The target was a bacterial protein containing a CheX-like domain, a fold associated with chemotaxis phosphatases. Its site was mostly helical, with the hydrophobic Val16, Met20, Phe22, Phe74 and Met97 lying among polar residues such as Glu15, Thr19, Glu93, Ser101 and Lys105. The binder was a 75-residue minibinder that faced it with two helices.

Target sequence: MSETLPQLLCQTVAEVYGTMFFTFLETAEEAGLTPDPGQAVFLEAAIGVSAREAKGEVRFYYADPLARHIASNFLAIDADQLDERRMRDTLGEAANMTVGSLLGKLDPKAVCGALDIPVVRQAGIRTIGDILSQPDTIAFHSDFGWLLMDYGVVKTCFKHHE

Starting binder: MNEKYEILREILFEMADEIYELRDKNKEAFKEAFELFREFYFILESVRGKDDEEKFEKLFDLAEEIYEIFLEAEQ

Predicted starting complex, target first:
């Protein structure tokens, strides 16, 4: 396997969000932008990953307008029909699809890497600042705001690609 | 590389674009096509790196059904 983990993450995110959620995402570098949480409310979707060497969570942070765009598209409903529970359920599904697809690329025999039921909650602005400063975080830009992904646990769980 | 898998991945992206165009033009067709598309997506992910002819046939059948919806929606 010649691709780095960040390259696989970017491919996986672009594929999942472009096909299942009709959302164009590009990295901050590709967009030529510096991530800025601003005053936006963020939602955190956390999904547990278990492997022989480690346990932890992959975490996704969605600007609220982006979260609503994703959920409206996936459920095929107008924004005024969208409620918090449906939105959170959709973000959980997006996390599951993204990490599931990523693990399929990293571990095609599926011998390791179990996924827990995702947990979604509102994130504070201080939490977003901390995430932006971490080394294993990728920021993706959209017309509806930022998506941040903390993938550090994947490096620990699947060291076969170092 | 499995040739059928790669063909089906190309079809996946083409269908996604056409389904999204339906969203503003024909919401009922969009909902119907997208439901089948979700099934297509999950089956396609389940055959990554495998040679499962039964699932490949199912995927092609789903794609035909989805394209029938696209054709009907143009009327």
């Amino acid at each position: 396997m010649s691709e780095t983990l960040p390259q696989l993450l970017c491919q996986t995110v672009a594929e999942v969000y472009g096909t299942m959620f009709f959302t164009f995402l590009e990295t901050a570098e590709e967009a030529g932008l510096t991530p800025d949480p601003g005053q936006a409310v963020f939602l955190e979707a956390a999904i547990g990953v278990s492997a022989r060497e480690a346990k932890g969570e992959v975490r996704f942070y969605y600007a609220d307008p982006l979260a609503r765009h994703i959920a409206s598209n996936f459920l095929a409903i107008d924004a005024d029909q969208l409620d918090e529970r449906r939105m959170r359920d959709t973000l959980g599904e997006a996390a599951n699809m993204t990490v599931g697809s990523l693990l399929g690329k990293l571990d095609p025999k599926a011998v390791c890497g179990a996924l827990d039921i995702p947990v979604v909650r509102q994130a504070g602005i201080r939490t977003i600042g901390d995430i932006l400063s971490q080394p294993d975080t990728i920021a993706f830009h959209s017309d509806f705001g930022w998506l941040l992904m903390d993938y550090g646990v994947v490096k620990t769980c699947f060291k076969h690609h170092e | 590389m499995n040739e059928k898998y790669e063909i089906l991945r190309e079809i996946l992206f083409e269908m996604a674009d056409e389904i999204y165009e339906l969203r503003d033009k024909n919401k009922e067709a969009f909902k119907e096509a997208f439901e089948l598309f979700r099934e297509f997506y999950f089956i396609l992910e389940s055959v990554r790196g495998k040679d499962d002819e039964e699932k490949f046939e199912k995927l092609f059948d789903l794609a035909e059904e989805i394209y029938e919806i696209f054709l009907e929606a143009e009327q």

Nothing was tested at the bench; all structures and effects on binding were model predictions. Each mutant carried swaps in the binder and was compared with the working design, the best found up to then.

## Mutant 1: Tyr41→Val

Tyr41, on the second helix, lay against the target's Met20. With valine there, the modelled interaction became far weaker, and the binder could not be placed reliably. A short, branched side chain probably filled this space poorly.

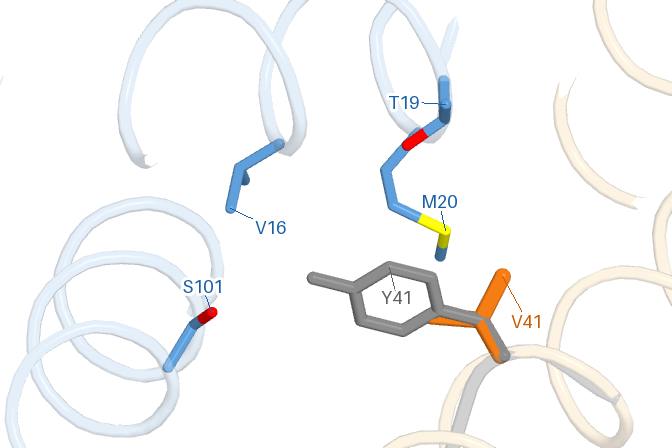
Tyr41→Val overlaid on the earlier pose near target Val16, Thr19 and Met20, with the old side chain gray, the new orange and target residues blue. Only one of the repeated predictions is pictured each time, with dashes for its possible hydrogen bonds; the text follows the consensus of the predictions, so the two can differ.

## Mutant 2: Phe42→Leu, Arg48→Glu

Phe42 touched the target's Met97, while Arg48, in a loop, pressed against the like-charged target Lys105. The modelled interaction was essentially unchanged, and neither swap was kept. Leu42 made no lasting contact and Glu48 only grazed Lys105, so the charge reversal yielded no salt bridge. The binder's Tyr41 now reached Met97, perhaps compensating.

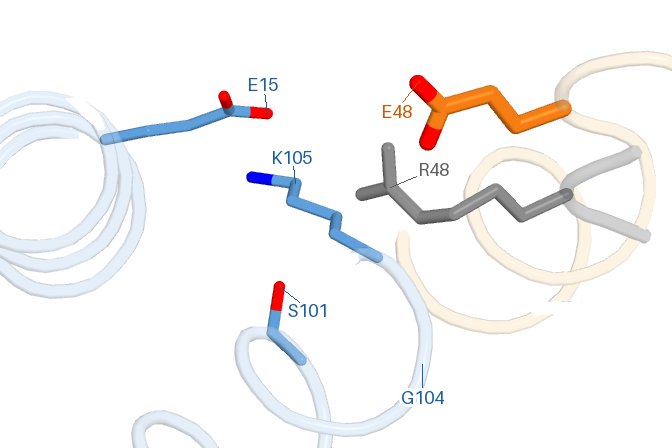
Arg48→Glu with target Ser101, Gly104 and Lys105.

## Mutant 3: Lys27→Asn, Phe30→Lys

Early in the second helix, Lys27 formed a salt bridge with target Asp78, and Phe30 rested on target Phe22 and Ala76. Together the swaps weakened the modelled interaction greatly, leaving no dependable pose. Losing the ion pair or putting a charge against a nonpolar patch could each have been responsible.

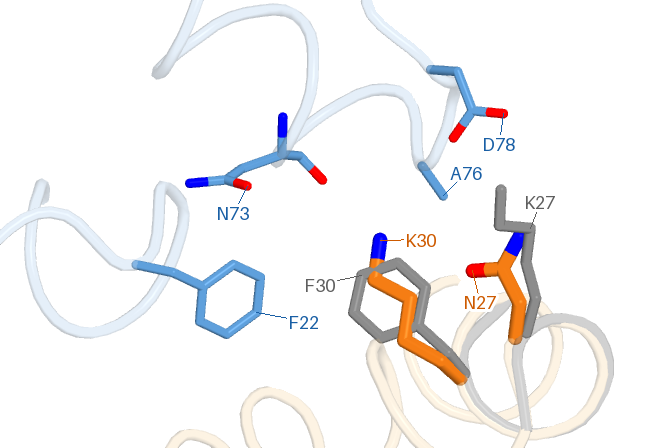
Lys27→Asn and Phe30→Lys overlaid on the earlier pose, with target Phe22, Ala76 and Asp78.

## Mutant 4: Ala16→Gly

Ala16, on the first helix, met the target's Thr19. The modelled interaction got weaker. Glycine made no steady contact, and the binder's Phe13 also lost Thr19. The methyl group probably supplied a close fit, and glycine may also have loosened the helix.

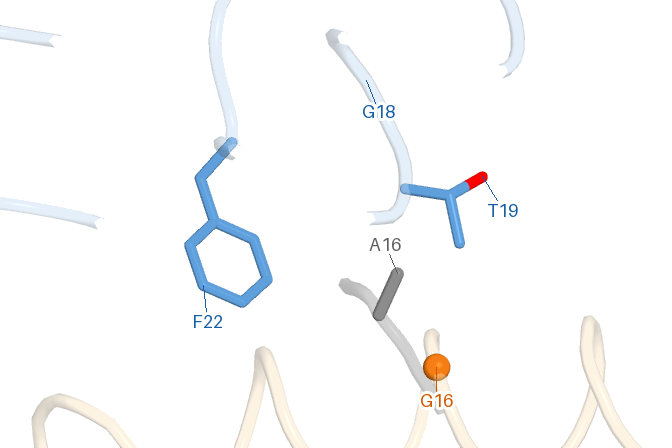
Ala16→Gly with target Gly18, Thr19 and Phe22.

## Mutant 5: Tyr41→Asp

This swap put an acid in place of the ring touching target Met20. A weaker modelled interaction followed, though the loss was smaller than with valine. Asp41 still touched Met20, but a carboxylate was presumably a poor partner for methionine. The contacts did not explain why it fared better than valine.

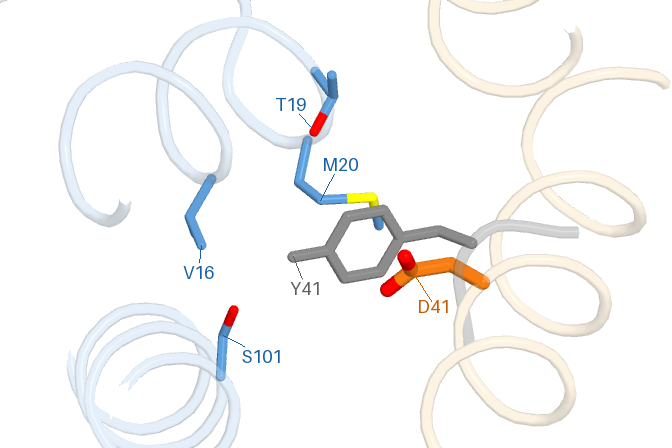
Tyr41→Asp with target Val16, Thr19 and Met20.

## Mutant 6: Tyr20→Lys, Lys31→Glu

Tyr20, on the first helix, leaned on target Phe22, and Lys31, on the second, touched target Ala76. The pair weakened the modelled interaction, and the binding pose became uncertain. Lost aromatic contact or the reversed charge might have contributed, but their effects could not be separated.

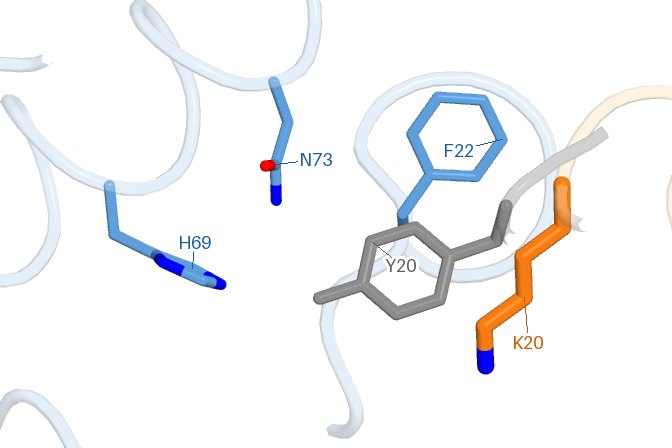
Tyr20→Lys with target Phe22, His69 and Asn73.

## Mutant 7: Arg38→Asn

Arg38, midway along the second helix, lay against target Met20 and Phe74 and hydrogen-bonded to the Phe74 backbone. The modelled interaction weakened, with no trustworthy pose remaining. Asparagine probably lacked the reach of arginine, whose long stem can cover nonpolar groups while its tip donates hydrogen bonds.

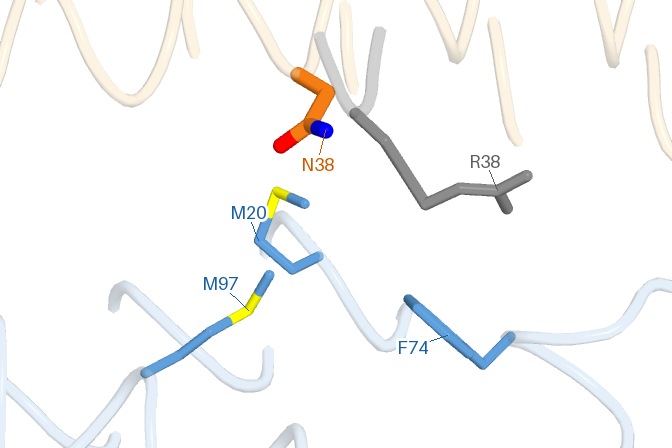
Arg38→Asn with target Met20, Phe74 and Met97.

## Mutant 8: Ala16→Met

A long, flexible side chain replaced the methyl group facing target Thr19. This made the modelled interaction weaker and left the binder's placement unresolved. Since glycine had also lost ground, the gap seemed suited to something about the size of alanine.

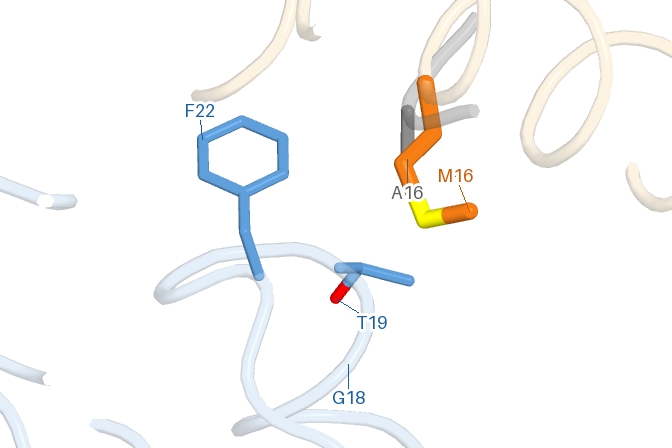
Ala16→Met with target Gly18, Thr19 and Phe22.

## Mutant 9: Phe42→Tyr

This swap added a hydroxyl to the ring resting on target Met97. The modelled interaction grew stronger, and the mutant became the working design. Tyr42 kept the Met97 contact and hydrogen-bonded to target Glu93. Tyrosine likely suited this boundary between nonpolar and charged surface because it could serve both.

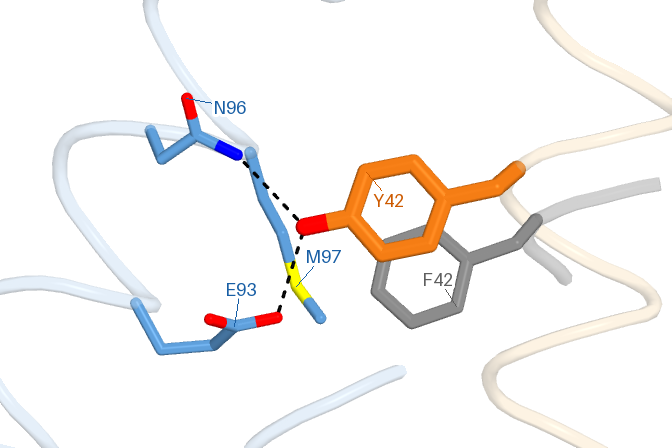
Phe42→Tyr with target Glu93, Asn96 and Met97.

## Mutant 10: Phe34→His

Phe34, on the second helix, sat among the target's Met20, Phe22 and Phe74. Histidine strengthened the modelled interaction and was carried forward. Its ring still touched both phenylalanines and added a hydrogen bond to the Met20 backbone. The gain plausibly came from satisfying a polar backbone group within a hydrophobic patch.

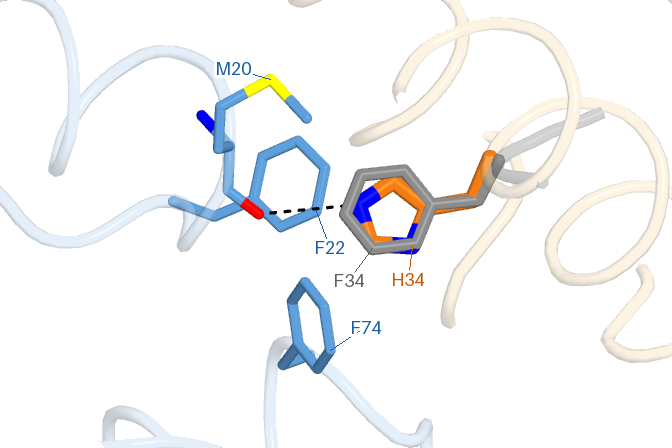
Phe34→His with target Met20, Phe22 and Phe74.

## Mutant 11: Ala16→Phe, Tyr42→Leu

Ala16 adjoined target Thr19, while Tyr42 covered target Met97 and by now hydrogen-bonded to Glu93 and Asn96. The modelled interaction weakened sharply, and no credible pose emerged. Crowding at position 16 would fit the methionine result, but leucine also removed the bonding hydroxyl, so neither swap could be singled out.

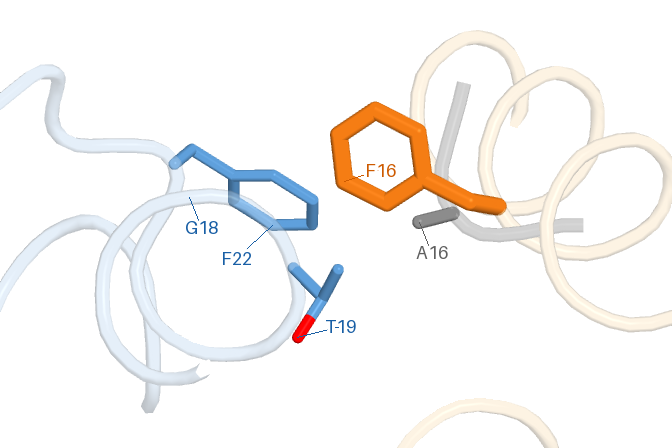
Ala16→Phe with target Gly18, Thr19 and Phe22.

## Mutant 12: Tyr41→Leu

In the working design, Tyr41 touched target Met20 and Met97. Leucine gave a much weaker modelled interaction and no settled pose. Hydrophobicity alone was apparently insufficient here, which suggested that the ring's shape or reach mattered.

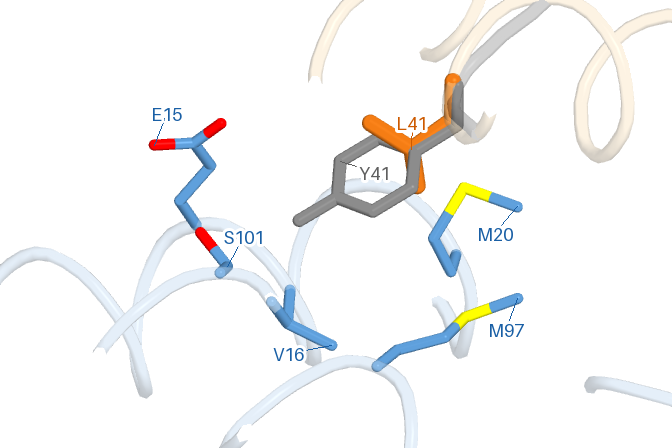
Tyr41→Leu overlaid on the earlier pose, with target Val16, Met20 and Met97.

## Mutant 13: Tyr20→Gln, Glu45→Tyr

Tyr20 touched target Phe22. Glu45, late in the second helix, hydrogen-bonded to target Ser101 but lay near the like-charged target Glu15. The modelled interaction became much weaker. Gln20 still met Phe22, and Tyr45 touched Ser101 without the hydrogen bond. Bulk at position 45 may have hurt, though these modest contact changes did not explain so large a loss.

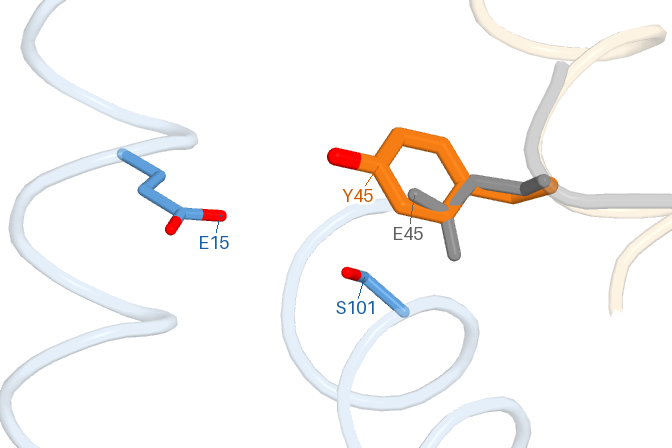
Glu45→Tyr with target Glu15 and Ser101.

## Mutant 14: Phe30→Tyr

Here a hydroxyl was added to the ring lying on target Phe22 and Ala76. The modelled interaction came out weaker. Tyr30 kept those contacts and hydrogen-bonded to the target's Phe74 backbone, but binder Ile19 lost Phe22 and binder Tyr42 lost its bond to Glu93. Accommodating the hydroxyl may have shifted the interface, costing more than the new bond returned.

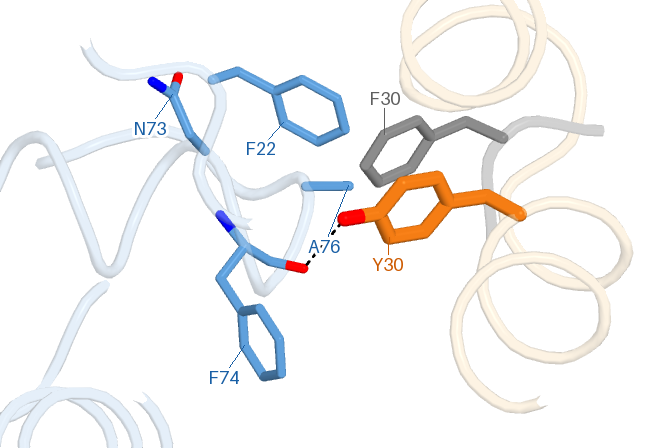
Phe30→Tyr with target Phe22, Phe74 and Ala76.

## Mutant 15: Glu45→Thr, Arg48→Tyr

Glu45 bonded to target Ser101 near the acidic Glu15, and Arg48 lay against the basic target Lys105. The two swaps made the modelled interaction stronger, and both entered the working design. Thr45 touched Ser101 and Lys105, while Tyr48 lay against target Leu8 and Lys105 and hydrogen-bonded to target Glu3. Relief of like-charge repulsion and the added contacts probably helped, although neither swap was tested alone.

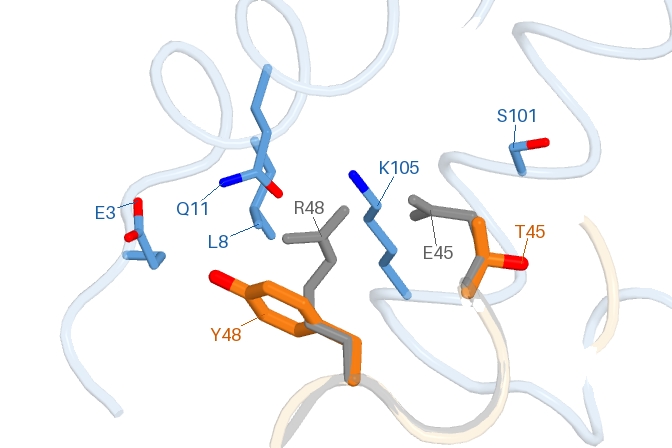
Glu45→Thr and Arg48→Tyr, with the old binder overlaid on the new pose, beside target Glu3, Leu8, Ser101 and Lys105.

## Mutant 16: Tyr41→Lys

Tyr41 now hydrogen-bonded to target Glu15 and also touched Val16, Met20 and Ser101. With lysine the modelled interaction was far weaker, and the pose could not be trusted. Although lysine might in principle pair with Glu15, a flexible, charged chain was probably a poor substitute for a ring on this largely nonpolar surface.

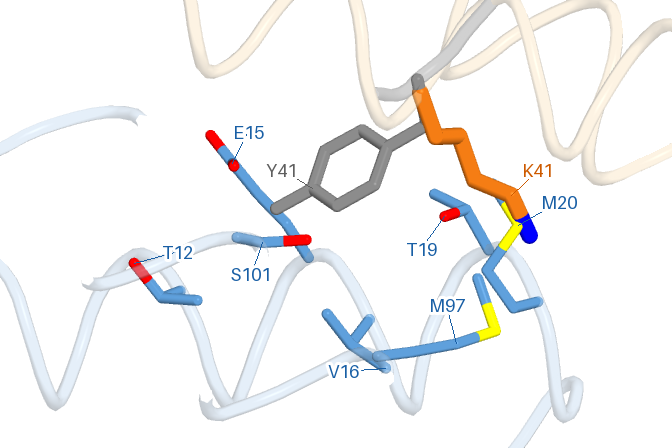
Tyr41→Lys overlaid on the earlier pose, with target Glu15, Val16, Met20 and Ser101.

## Mutant 17: Tyr20→Arg, Thr45→Val

Tyr20 rested on target Phe22, and Thr45 on target Ser101 and Lys105. The modelled interaction held about level, so the working design stayed as it was. Arg20 retained Phe22, and Val45 kept threonine's contacts while adding target Gly104. Unless opposing effects cancelled, neither the ring at position 20 nor the hydroxyl at 45 was essential.

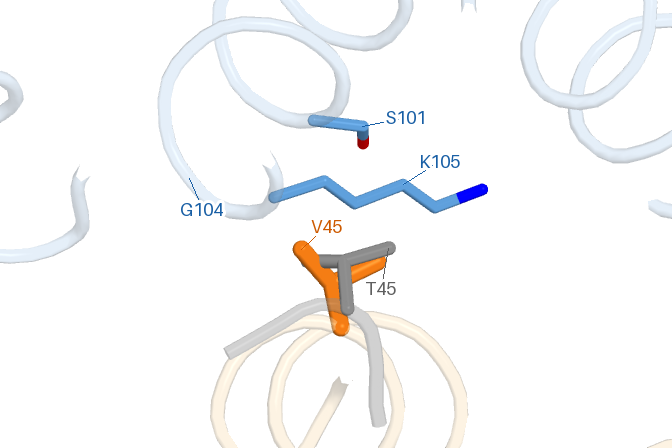
Thr45→Val with target Ser101, Gly104 and Lys105.

## Mutant 18: Leu12→Gln, Tyr41→Phe

Leu12, on the first helix, touched target Thr19. Tyr41 bonded to target Glu15 and contacted Val16, Met20 and Ser101. A stronger modelled interaction resulted, and both swaps were kept. Gln12 stayed on Thr19, while Phe41 lay against Val16, Met20 and Met97. Binder Tyr42 regained its bond to Glu93, though binder Tyr48 lost Glu3 and Leu8. Without its hydroxyl the ring may have settled better among the methionines, but Gln12 could also have contributed.

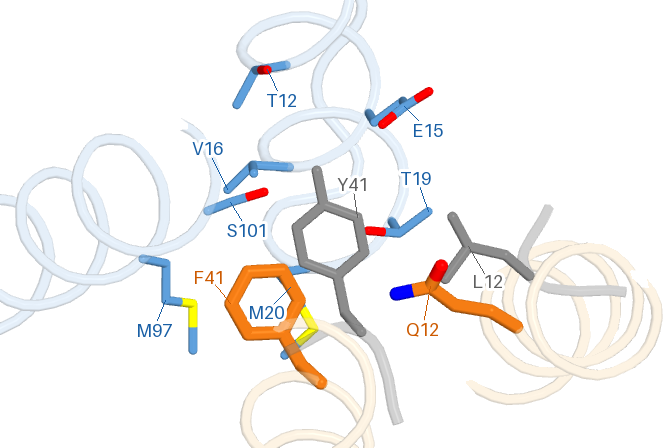
Leu12→Gln and Tyr41→Phe with target Val16, Thr19, Met20 and Met97.

## Mutant 19: Phe37→Ala

Phe37, on the second helix, touched target Met20. Removing the ring left the modelled interaction much as before, and the swap was not adopted. Ala37 only brushed Met20, and binder Arg38 lost its packing against target Phe74 and Met97. Other binder residues around Met20 may have made this ring dispensable.

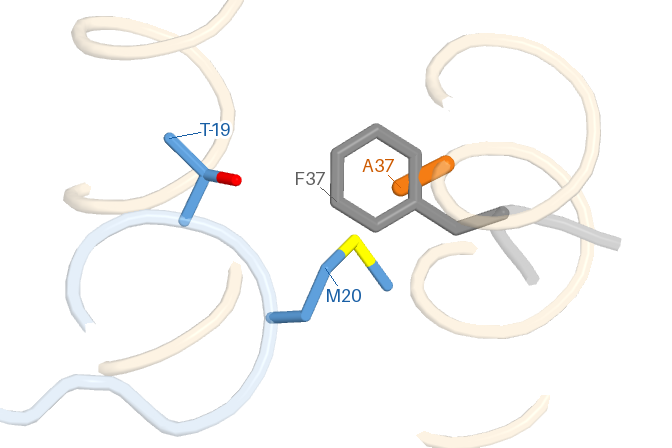
Phe37→Ala with target Thr19 and Met20.

## The resulting design

Mutant 18 was the best overall, carrying Leu12→Gln, Phe34→His, Tyr41→Phe, Phe42→Tyr, Glu45→Thr and Arg48→Tyr. Its modelled interaction was far stronger than that of the starting binder, and its interface was predicted with confidence.

Final binder: MNEKYEILREIQFEMADEIYELRDKNKEAFKEAHELFREFFYILTSVYGKDDEEKFEKLFDLAEEIYEIFLEAEQ

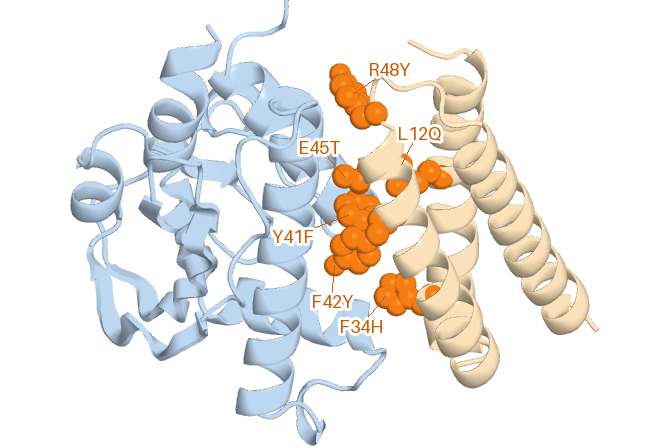
The final complex, with the target pale blue, the binder pale orange and side chains that differ from the start shown as orange spheres.

## What the predictions favored

The predictions favored an aromatic ring at binder position 41, against the target's Val16, Met20 and Met97; valine, leucine, aspartate and lysine all did worse than tyrosine. Around it, they preferred side chains that combined packing with hydrogen bonding: His34 and the long Arg38 beside target Met20 and Phe74, and Tyr42 over target Met97, reaching Glu93 and Asn96. Alanine suited binder position 16 opposite target Thr19, and phenylalanine suited position 30 against target Phe22 and Ala76.

Near target Ser101 and Lys105, the favored combination was a small, uncharged residue at binder position 45 with tyrosine at 48. Binder position 37 tolerated alanine, and position 20 accepted arginine alongside Val45. The predictions argued against shrinking or enlarging Ala16, shortening Arg38, losing the ring at 41 or adding a hydroxyl at 30, where even a new hydrogen bond came with a weaker modelled interaction.